# A minibinder against an ABC transporter domain

The starting design was a helical minibinder of 65 residues, set against an ABC transporter domain-containing protein from Actinomycetes. All structures and outcomes here came from computer prediction, and no binding was measured experimentally.

Target: MTDNQPTSPKRRCSLQATGIHAGYKDGEDILSGVDLHARAGEVTTLIGPNGCGKSTLLKTLSKILAPRQGSVMVGEADLHAMNAKEAAQQVALLPQHPVAPDGLRVGELVARGRHPYQGRMRGLSPTDREIIAQACEATEIVDFLDRDIASLSGGQRQRVWLALALAQDTPVLLLDEPTTFLDPAHAMSMLELARAQARAGKTVVVVLHDLMLAGHYSDSMVVMKAGDIIARGAPKQALAPKVLAQAYGIEAEAWDDPLGDAPIIVPRRVLPSDN

Starting binder: MKFKDIDDLIEKVEKLSDEEIKAHKDDIIKQMGKHADDVEFFFEFKALPGEPKENFINFLEQLKK

Predicted structure:
């Protein structure tokens, strides 16, 4: 009998971004003084229209992109003051478009999650093997370990990428649009896994486009537009009709769900612009 | 490929494809001096996300501290 329950992180750490300005190369700031607080034990979801800065924010939260101003704190530690290996011990990212080499087997890919903890040419420790096994069990990929990654379905590959991120064994987990291109069952399963990670103590930040999935799976939501945060709070506040009009230019109603805490969003029409 | 410092490497990498960058991996690592382990880590771990060229350039910018 295998235990699929997620493990608790070694240390519970909130994620605090303060005054983040960021952009690419010589371009203008895409983020213009963004603040974000994601709590340990919770799922915090970022929503907003395409081009509003969600992916740029996630890149600063994971040290892929250095902010021009501001700070990112994982607990008491400044993420951008760390080197790459140290940062990879604090934050794991499932990127929107992960890429793997041809011919790589699932087990080999997931084991790479332990690279941040390996100094030299040492092999996997017994602790590394246990963490990898737990990640594979949690994501239900144990039967795929000898499979070529290229041979997997989209849903299977997403679980493998999540397992890689879990094998990093970090207090913070970031998921960049993890449900895109998945059918409803696979999308819900991915978000259930993410929520289970939060309930085990991790700080989880997810970027989603689907408002109903965002409402259902989030403890807290942040709404972005044009490089700024325009609303934040529990799903009921973040998905209020006025917020959806401001963020997405749509008229929608928010109905009570008699069996849940998140509103049911009923879209009605696209709103006219001033021009 | 040859380069004299990180700024020169960034300039040259901007002109390369993702496949060309990978093909130069060992030459880049060999020339990085104190940063060689960091660059090797990037290619073994960080190159898995999409947009590997953009991510590599951002990584190199951060090494310039």
């Amino acid at each position: 009998m295998t235990d699929n329950q997620p493990t608790s992180p070694k240390r519970r750490c909130s994620l605090q971004a303060t005054g983040i300005h960021a952009g690419y190369k010589d371009g203008e700031d895409i983020l213009s003084g963004v603040d974000l607080h994601a709590r340990a034990g919770e799922v915090t979801t970022l929503i907003g229209p395409n081009g509003c800065g969600k992916s740029t924010l996630l890149k600063t939260l994971s040290k892929i992109l250095a902010p021009r101003q501001g700070s990112v704190m994982v607990g008491e530690a400044d993420l951008h003051a760390m080197n790459a290996k140290e940062a990879a011990q604090q934050v794991a990212l499932l990127p929107q478009h992960p890429v793997a080499p041809d011919g790589l087997r699932v087990g080999e890919l997931v084991a790479r999650g332990r690279h941040p903890y390996q100094g030299r040419m040492r092999g996997l420790s017994p602790t590394d093997r246990e963490i990898i096994a737990q990640a594979c069990e949690a994501t239900e990929i144990v039967d795929f370990l000898d499979r070529d990654i290229a041979s997997l379905s989209g849903g299977q590959r997403q679980r493998v990428w999540l397992a890689l991120a879990l094998a990093q064994d970090t207090p913070v987990l970031l998921l960049d649009e993890p449900t895109t291109f998945l059918d409803p069952a696979h999308a819900m399963s991915m978000l259930e896994l993410a929520r289970a990670q939060a309930r085990a103590g991790k700080t989880v930040v997810v970027v989603l486009h689907d408002l109903m999935l965002a409402g259902h799976y989030s403890d807290s939501m942040v709404v972005m537009k044009a490089g700024d945060i325009i609303a934040r709070g529990a799903p009921k506040q973040a998905l209020a009709p006025k917020v959806l009009a401001q963020a997405y230019g749509i008229e929608a109603e928010a109905w009570d769900d008699p069996l849940g805490d998140a509103p049911i969003i009923v879209p009605r029409r696209v709103l006219p612009s001033d021009n | 490929m040859k380069f004299k410092d990180i700024d020169d490497l960034i300039e040259k990498v901007e002109k390369l494809s993702d496949e060309e960058i990978k093909a130069h991996k060992d030459d880049i690592i060999k020339q990085m001096g104190k940063h060689a382990d960091d660059v090797e880590f990037f290619f073994e771990f960080k190159a898995l996300p999409g947009e590997p060229k953009e991510n590599f350039i951002n990584f190199l910018e951060q090494l310039k501290k």

The binder's helix 3 laid Phe41, Phe45 and Leu48 along a target surface that included Leu109, Arg112, Pro116 and Trp161. Binder Glu14 and Glu51 formed salt bridges with target Lys25 and Lys59, respectively, while helix 4 met target Tyr24 and the loop around Ile64. This design began as the current lead, the standard each candidate had to beat.

## Helix 3 and its surroundings

The first candidate, with isoleucine in place of binder Phe45, ranked far worse. The ring had rested against target Arg112, Pro116 and Gln168, and without it no reliable binding mode emerged. A smaller, branched side chain probably covered this surface poorly.

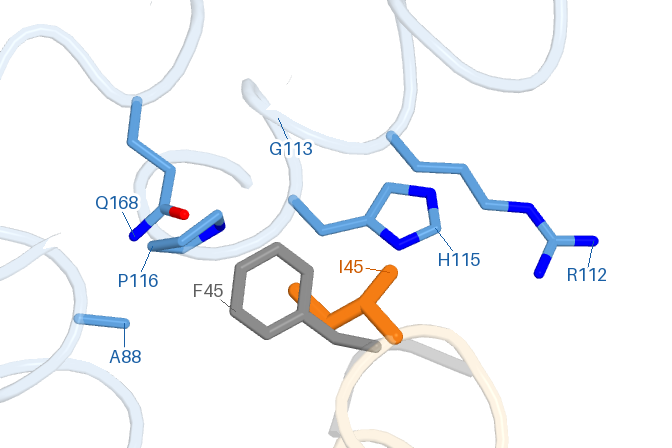
Isoleucine (orange) in place of Phe45 (gray), overlaid on the earlier pose, with target residues including Arg112, Pro116 and Gln168 in blue. Here and below, any dashes link polar atoms that lie close in one sampled model; the description keeps to bonds found in a majority of the models.

Leucine in place of binder Phe41, together with aspartate for Asn58 and histidine for Phe59 in helix 4, sharply decreased predicted affinity. The complex could not be modelled with confidence. Phe41 had covered target Ala84, Lys85, His115 and Pro116, whereas the other two only grazed the target, making its loss a plausible but unproven cause.

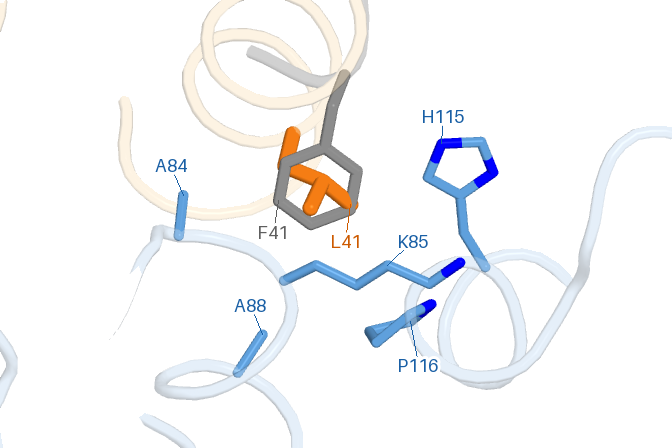
Leucine in place of Phe41, near target Ala84, Lys85, His115 and Pro116.

Alanine in place of binder Glu44 was expected to give a weaker binder. The backbone hydrogen bond to target Arg112 gave way to a glancing contact, and binder Leu48 left target Trp161. Glutamate may have helped seat the helix beside the positive arginine.

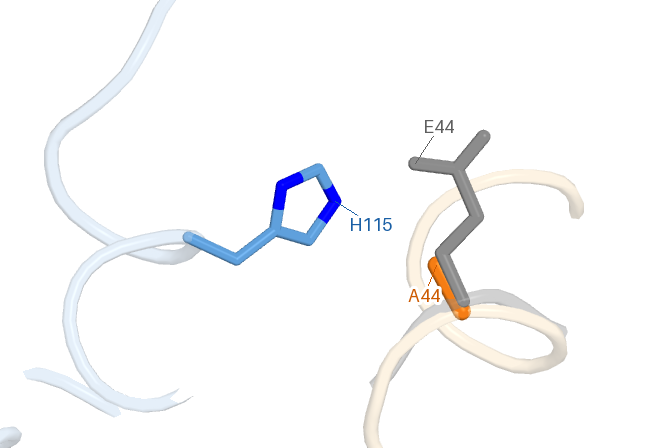
Alanine in place of Glu44, beside target His115.

With isoleucine in place of Glu51 in the binder's loop, predicted affinity increased greatly, and this candidate became the current lead. The salt bridge to target Lys59 vanished, and isoleucine found no lasting partner. Binder Phe41, Glu44 and Phe45 gained packing on target Ala88, His115 and Gly113, respectively, while Leu48 lost target Val99 and Trp161. Any benefit therefore seemed indirect, perhaps a reseating of helix 3.

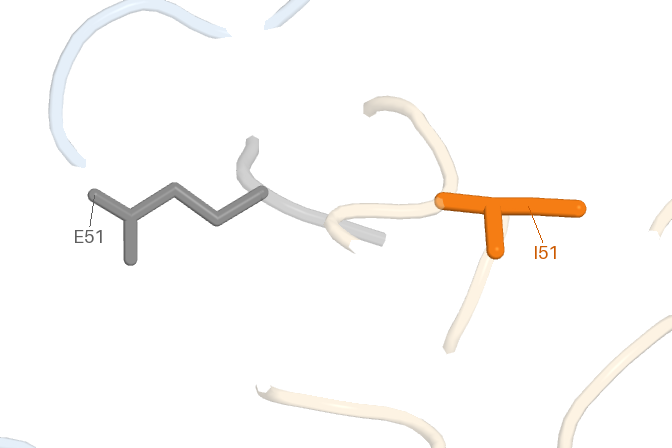
Isoleucine in place of Glu51, with the old binder overlaid on the new pose and no target residue near enough to draw.

The next candidate put tryptophan in place of binder Leu48, phenylalanine in place of Asn58 and valine in place of Gln62. It ranked far worse, with no dependable placement on the target. Tryptophan may have crowded leucine's site among target Leu109, Arg112 and Leu164, and valine could not reproduce glutamine's side-chain hydrogen bonding to target Lys63 and Ile64.

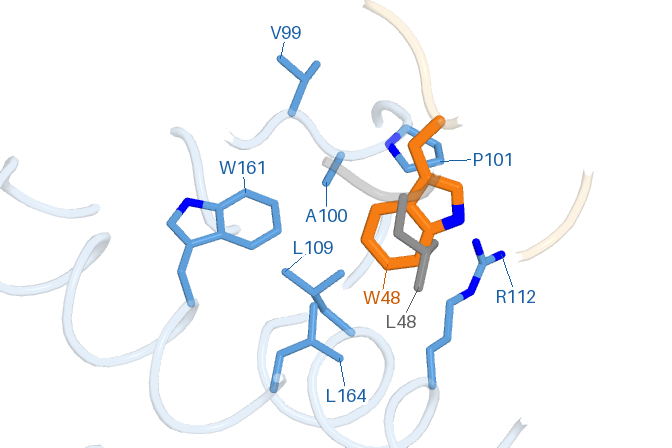
Tryptophan in place of Leu48, among target Leu109, Arg112, Trp161 and Leu164.

## The flanks of helix 3

Aspartate in place of binder Glu40 left predicted affinity essentially unchanged and was not kept. Neither acid made steady contact with the target.

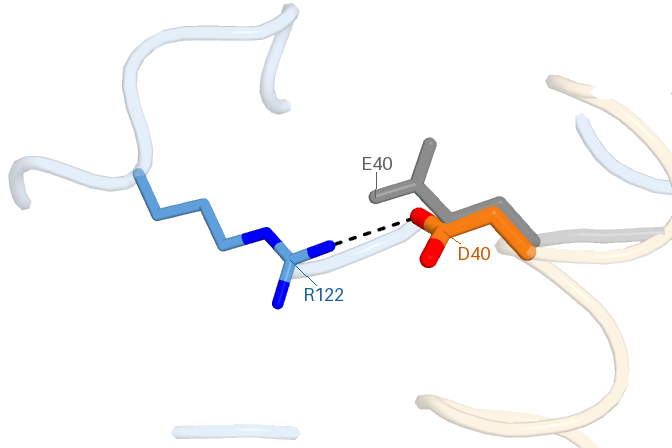
Aspartate in place of Glu40, near target Arg122.

The same change, combined with isoleucine in place of binder Lys46, ranked better, and both entered the current lead. Asp40 now packed against target Arg120 and formed a salt bridge with it. Position 46 merely brushed the target, at Ser62 before and Ala84 afterward. Since aspartate alone had been neutral, Ile46 apparently mattered, by itself or through the pairing.

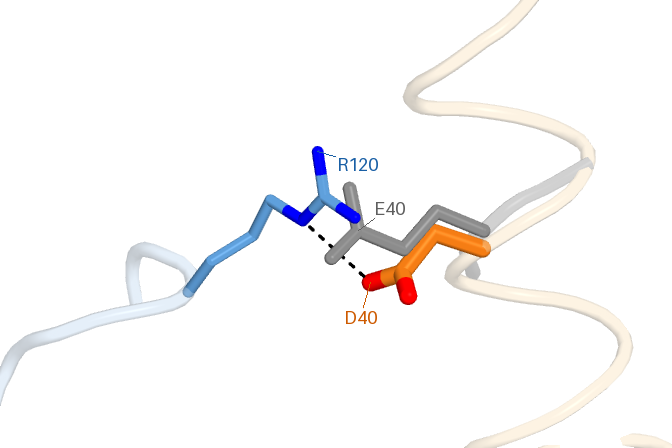
Aspartate in place of Glu40, beside target Arg120.

## Contacts across the binder's helices

Proline in place of binder Glu14, with histidine in place of Phe45, was expected to reduce affinity severely. The salt bridge to target Lys25 disappeared, and proline may have distorted helix 1. Histidine kept some of the ring's packing and hydrogen-bonded to target Gln168 and the Arg112 backbone, but these bonds did not rescue the pair.

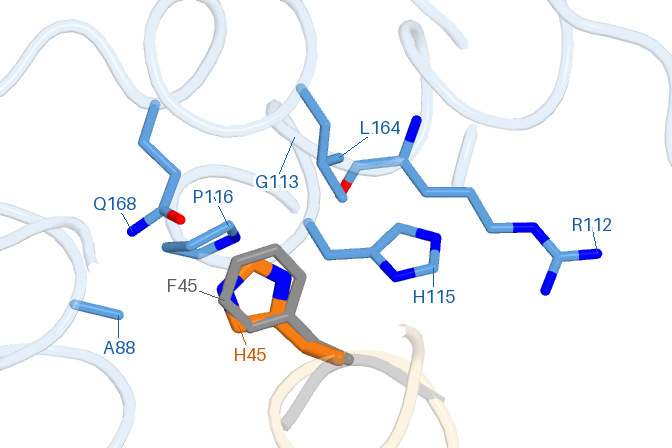
Histidine in place of Phe45, among target Arg112, His115, Pro116 and Gln168.

A much weaker binder was predicted with valine in place of binder Leu48, tyrosine in place of Glu54 and isoleucine in place of Asn58. The shorter valine met target Trp161 but lost Pro101 and Leu109. Tyr54 stayed on target Tyr24, yet helix 4 loosened elsewhere: position 58 slipped from target Leu65, and binder Gln62 lost its hydrogen bonds to target Lys63.

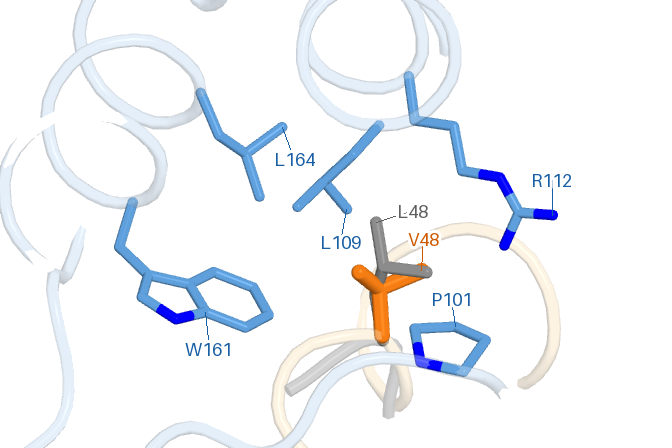
Valine in place of Leu48, near target Pro101, Leu109, Arg112 and Trp161.

Predicted affinity also fell steeply with tryptophan in place of binder Asp40 and valine in place of Glu54. Tryptophan lay against target Arg120 but had no charge to pair with it, and valine hardly reached target Tyr24. Either loss could have contributed.

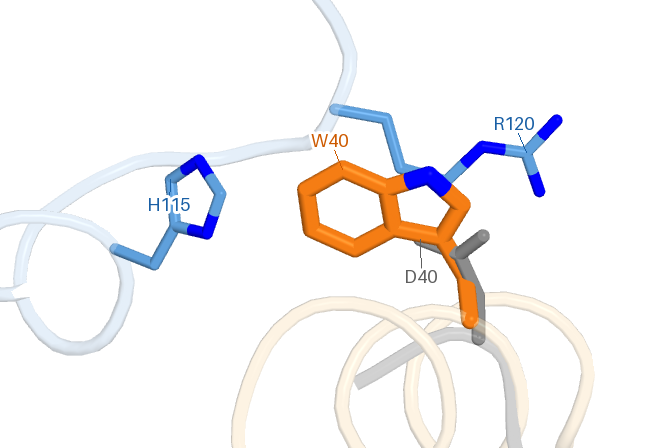
Tryptophan in place of Asp40, near target His115 and Arg120.

## The turn between helices 3 and 4

Asparagine in place of binder Pro49, with arginine in place of Glu54, ranked worse. Proline had packed on target Pro95, Pro98 and Trp161 and shared a backbone hydrogen bond with Val99; asparagine retained only Pro95. Arg54 brought positive charge close to target Lys59, a likely repulsion. Binder Glu44 gained a salt bridge with target Arg112, but Glu14 lost its own with target Lys25.

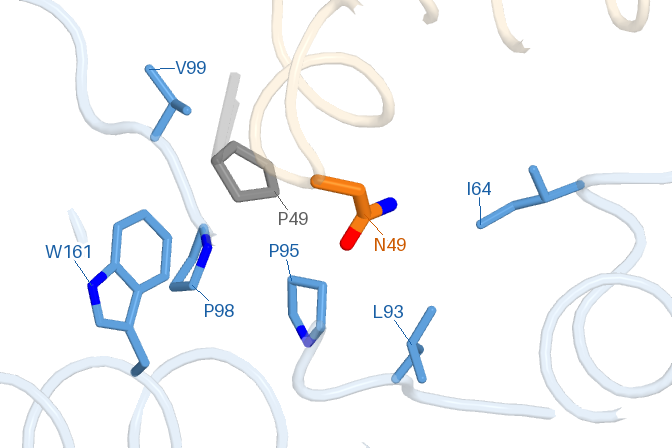
Asparagine in place of Pro49, near target Pro95, Pro98, Val99 and Trp161.

Glutamine in place of binder Pro49, glutamate in place of Ile51 and leucine in place of Pro52 were together expected to enhance affinity, and all passed into the current lead. Glutamine, longer than asparagine, hydrogen-bonded to the backbone of target Leu93 while packing on Pro95. Glu51 restored the salt bridge to target Lys59, and position 52 stayed clear of the target. Binder Glu44 paired with target Arg112, and Leu48 regained its backbone bond to target Val99. Removing two prolines may have let the turn settle differently, though no single change could be credited.

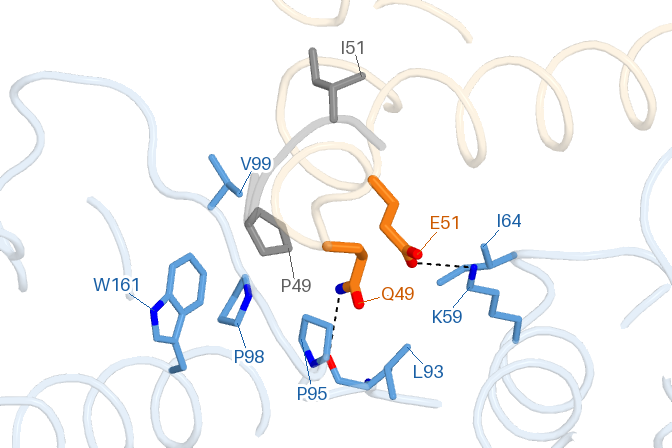
Glutamine in place of Pro49 and glutamate in place of Ile51, near target Lys59, Leu93 and Pro95.

## The tail, the loop and neighboring helices

With leucine in place of the binder's terminal Lys65, the candidate ranked about the same and was set aside. Neither side chain engaged the target consistently.

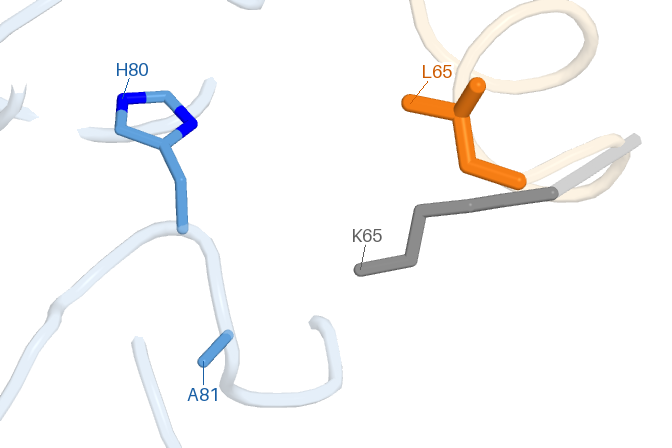
Leucine in place of Lys65, near target His80 and Ala81.

Tyrosine in place of binder Gly50, plus methionine in place of Asn55, greatly decreased predicted affinity. Both added packing where contact had been slight, tyrosine on target Lys59, Ile64 and Leu93 and methionine on Ile64. However, binder Glu51 lost its salt bridge, and the loop may have depended on glycine's small size and flexibility.

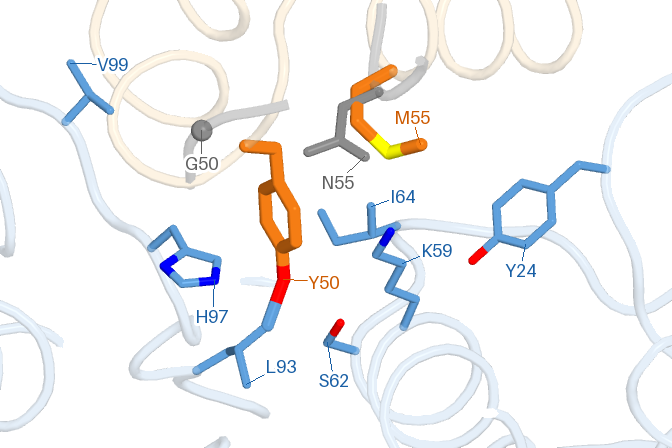
Tyrosine in place of Gly50 and methionine in place of Asn55, near target Lys59, Ile64 and Leu93.

A candidate with isoleucine in place of binder Phe45 and glutamine in place of Glu54 ranked worse. Isoleucine kept target Arg112 and His115 but missed Pro116 and Gln168, again suggesting insufficient reach. Neutral Gln54 remained on target Tyr24 but lost the salt bridge that glutamate now made with Lys59. Binder Gln49 also released target Leu93, and new contacts elsewhere did not compensate.

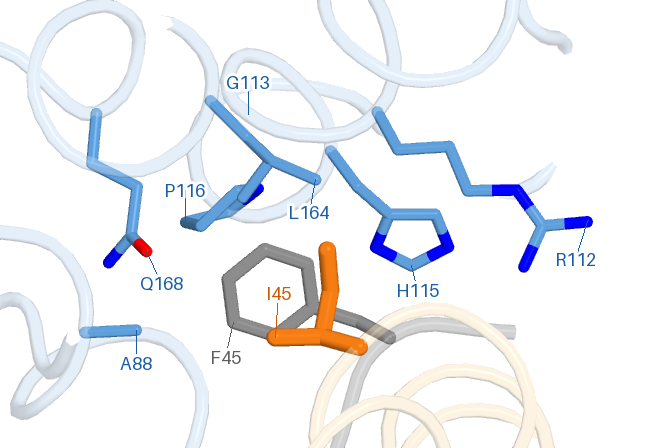
Isoleucine in place of Phe45, among target Arg112, His115, Pro116 and Gln168.

## What this target wants

The best design carried Asp40, Ile46, Gln49 and Leu52, with position 51 back to glutamate. It ranked far better than the start, and its interface was predicted with confidence.

Final binder: MKFKDIDDLIEKVEKLSDEEIKAHKDDIIKQMGKHADDVDFFFEFIALQGELKENFINFLEQLKK

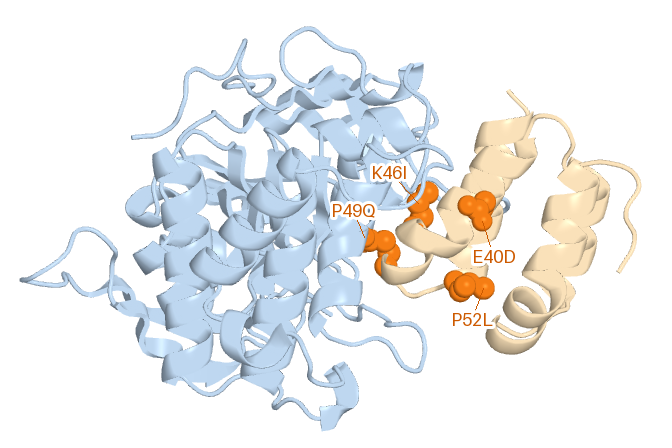
The whole final complex, with the target pale blue, the binder pale orange and side chains differing from the start as orange spheres.

The predictions favored a hydrophobic stripe on the binder's helix 3: phenylalanines at 41 and 45 around target His115 and Pro116, and leucine at 48 against target Leu109 and Trp161. The evidence was clearest at 45, which was also changed alone.

Around that stripe, they favored acids facing the target's positive residues: Glu14 at Lys25, Glu44 at Arg112, Glu54 at Lys59, and aspartate near Arg120, a partnership held in the end by binder Asp37. Binder Gln49 and Gln62 supplied hydrogen bonds to the target's backbone. Position 51 depended on context, with isoleucine preferred in the original turn and glutamate accepted in the rebuilt one.

Candidates ranked worse when they shrank the phenylalanines, resized Leu48, replaced Glu44 or Glu54, or put bulk at Gly50, although most of these changes came in combinations. Added contacts alone did not guarantee higher predicted affinity.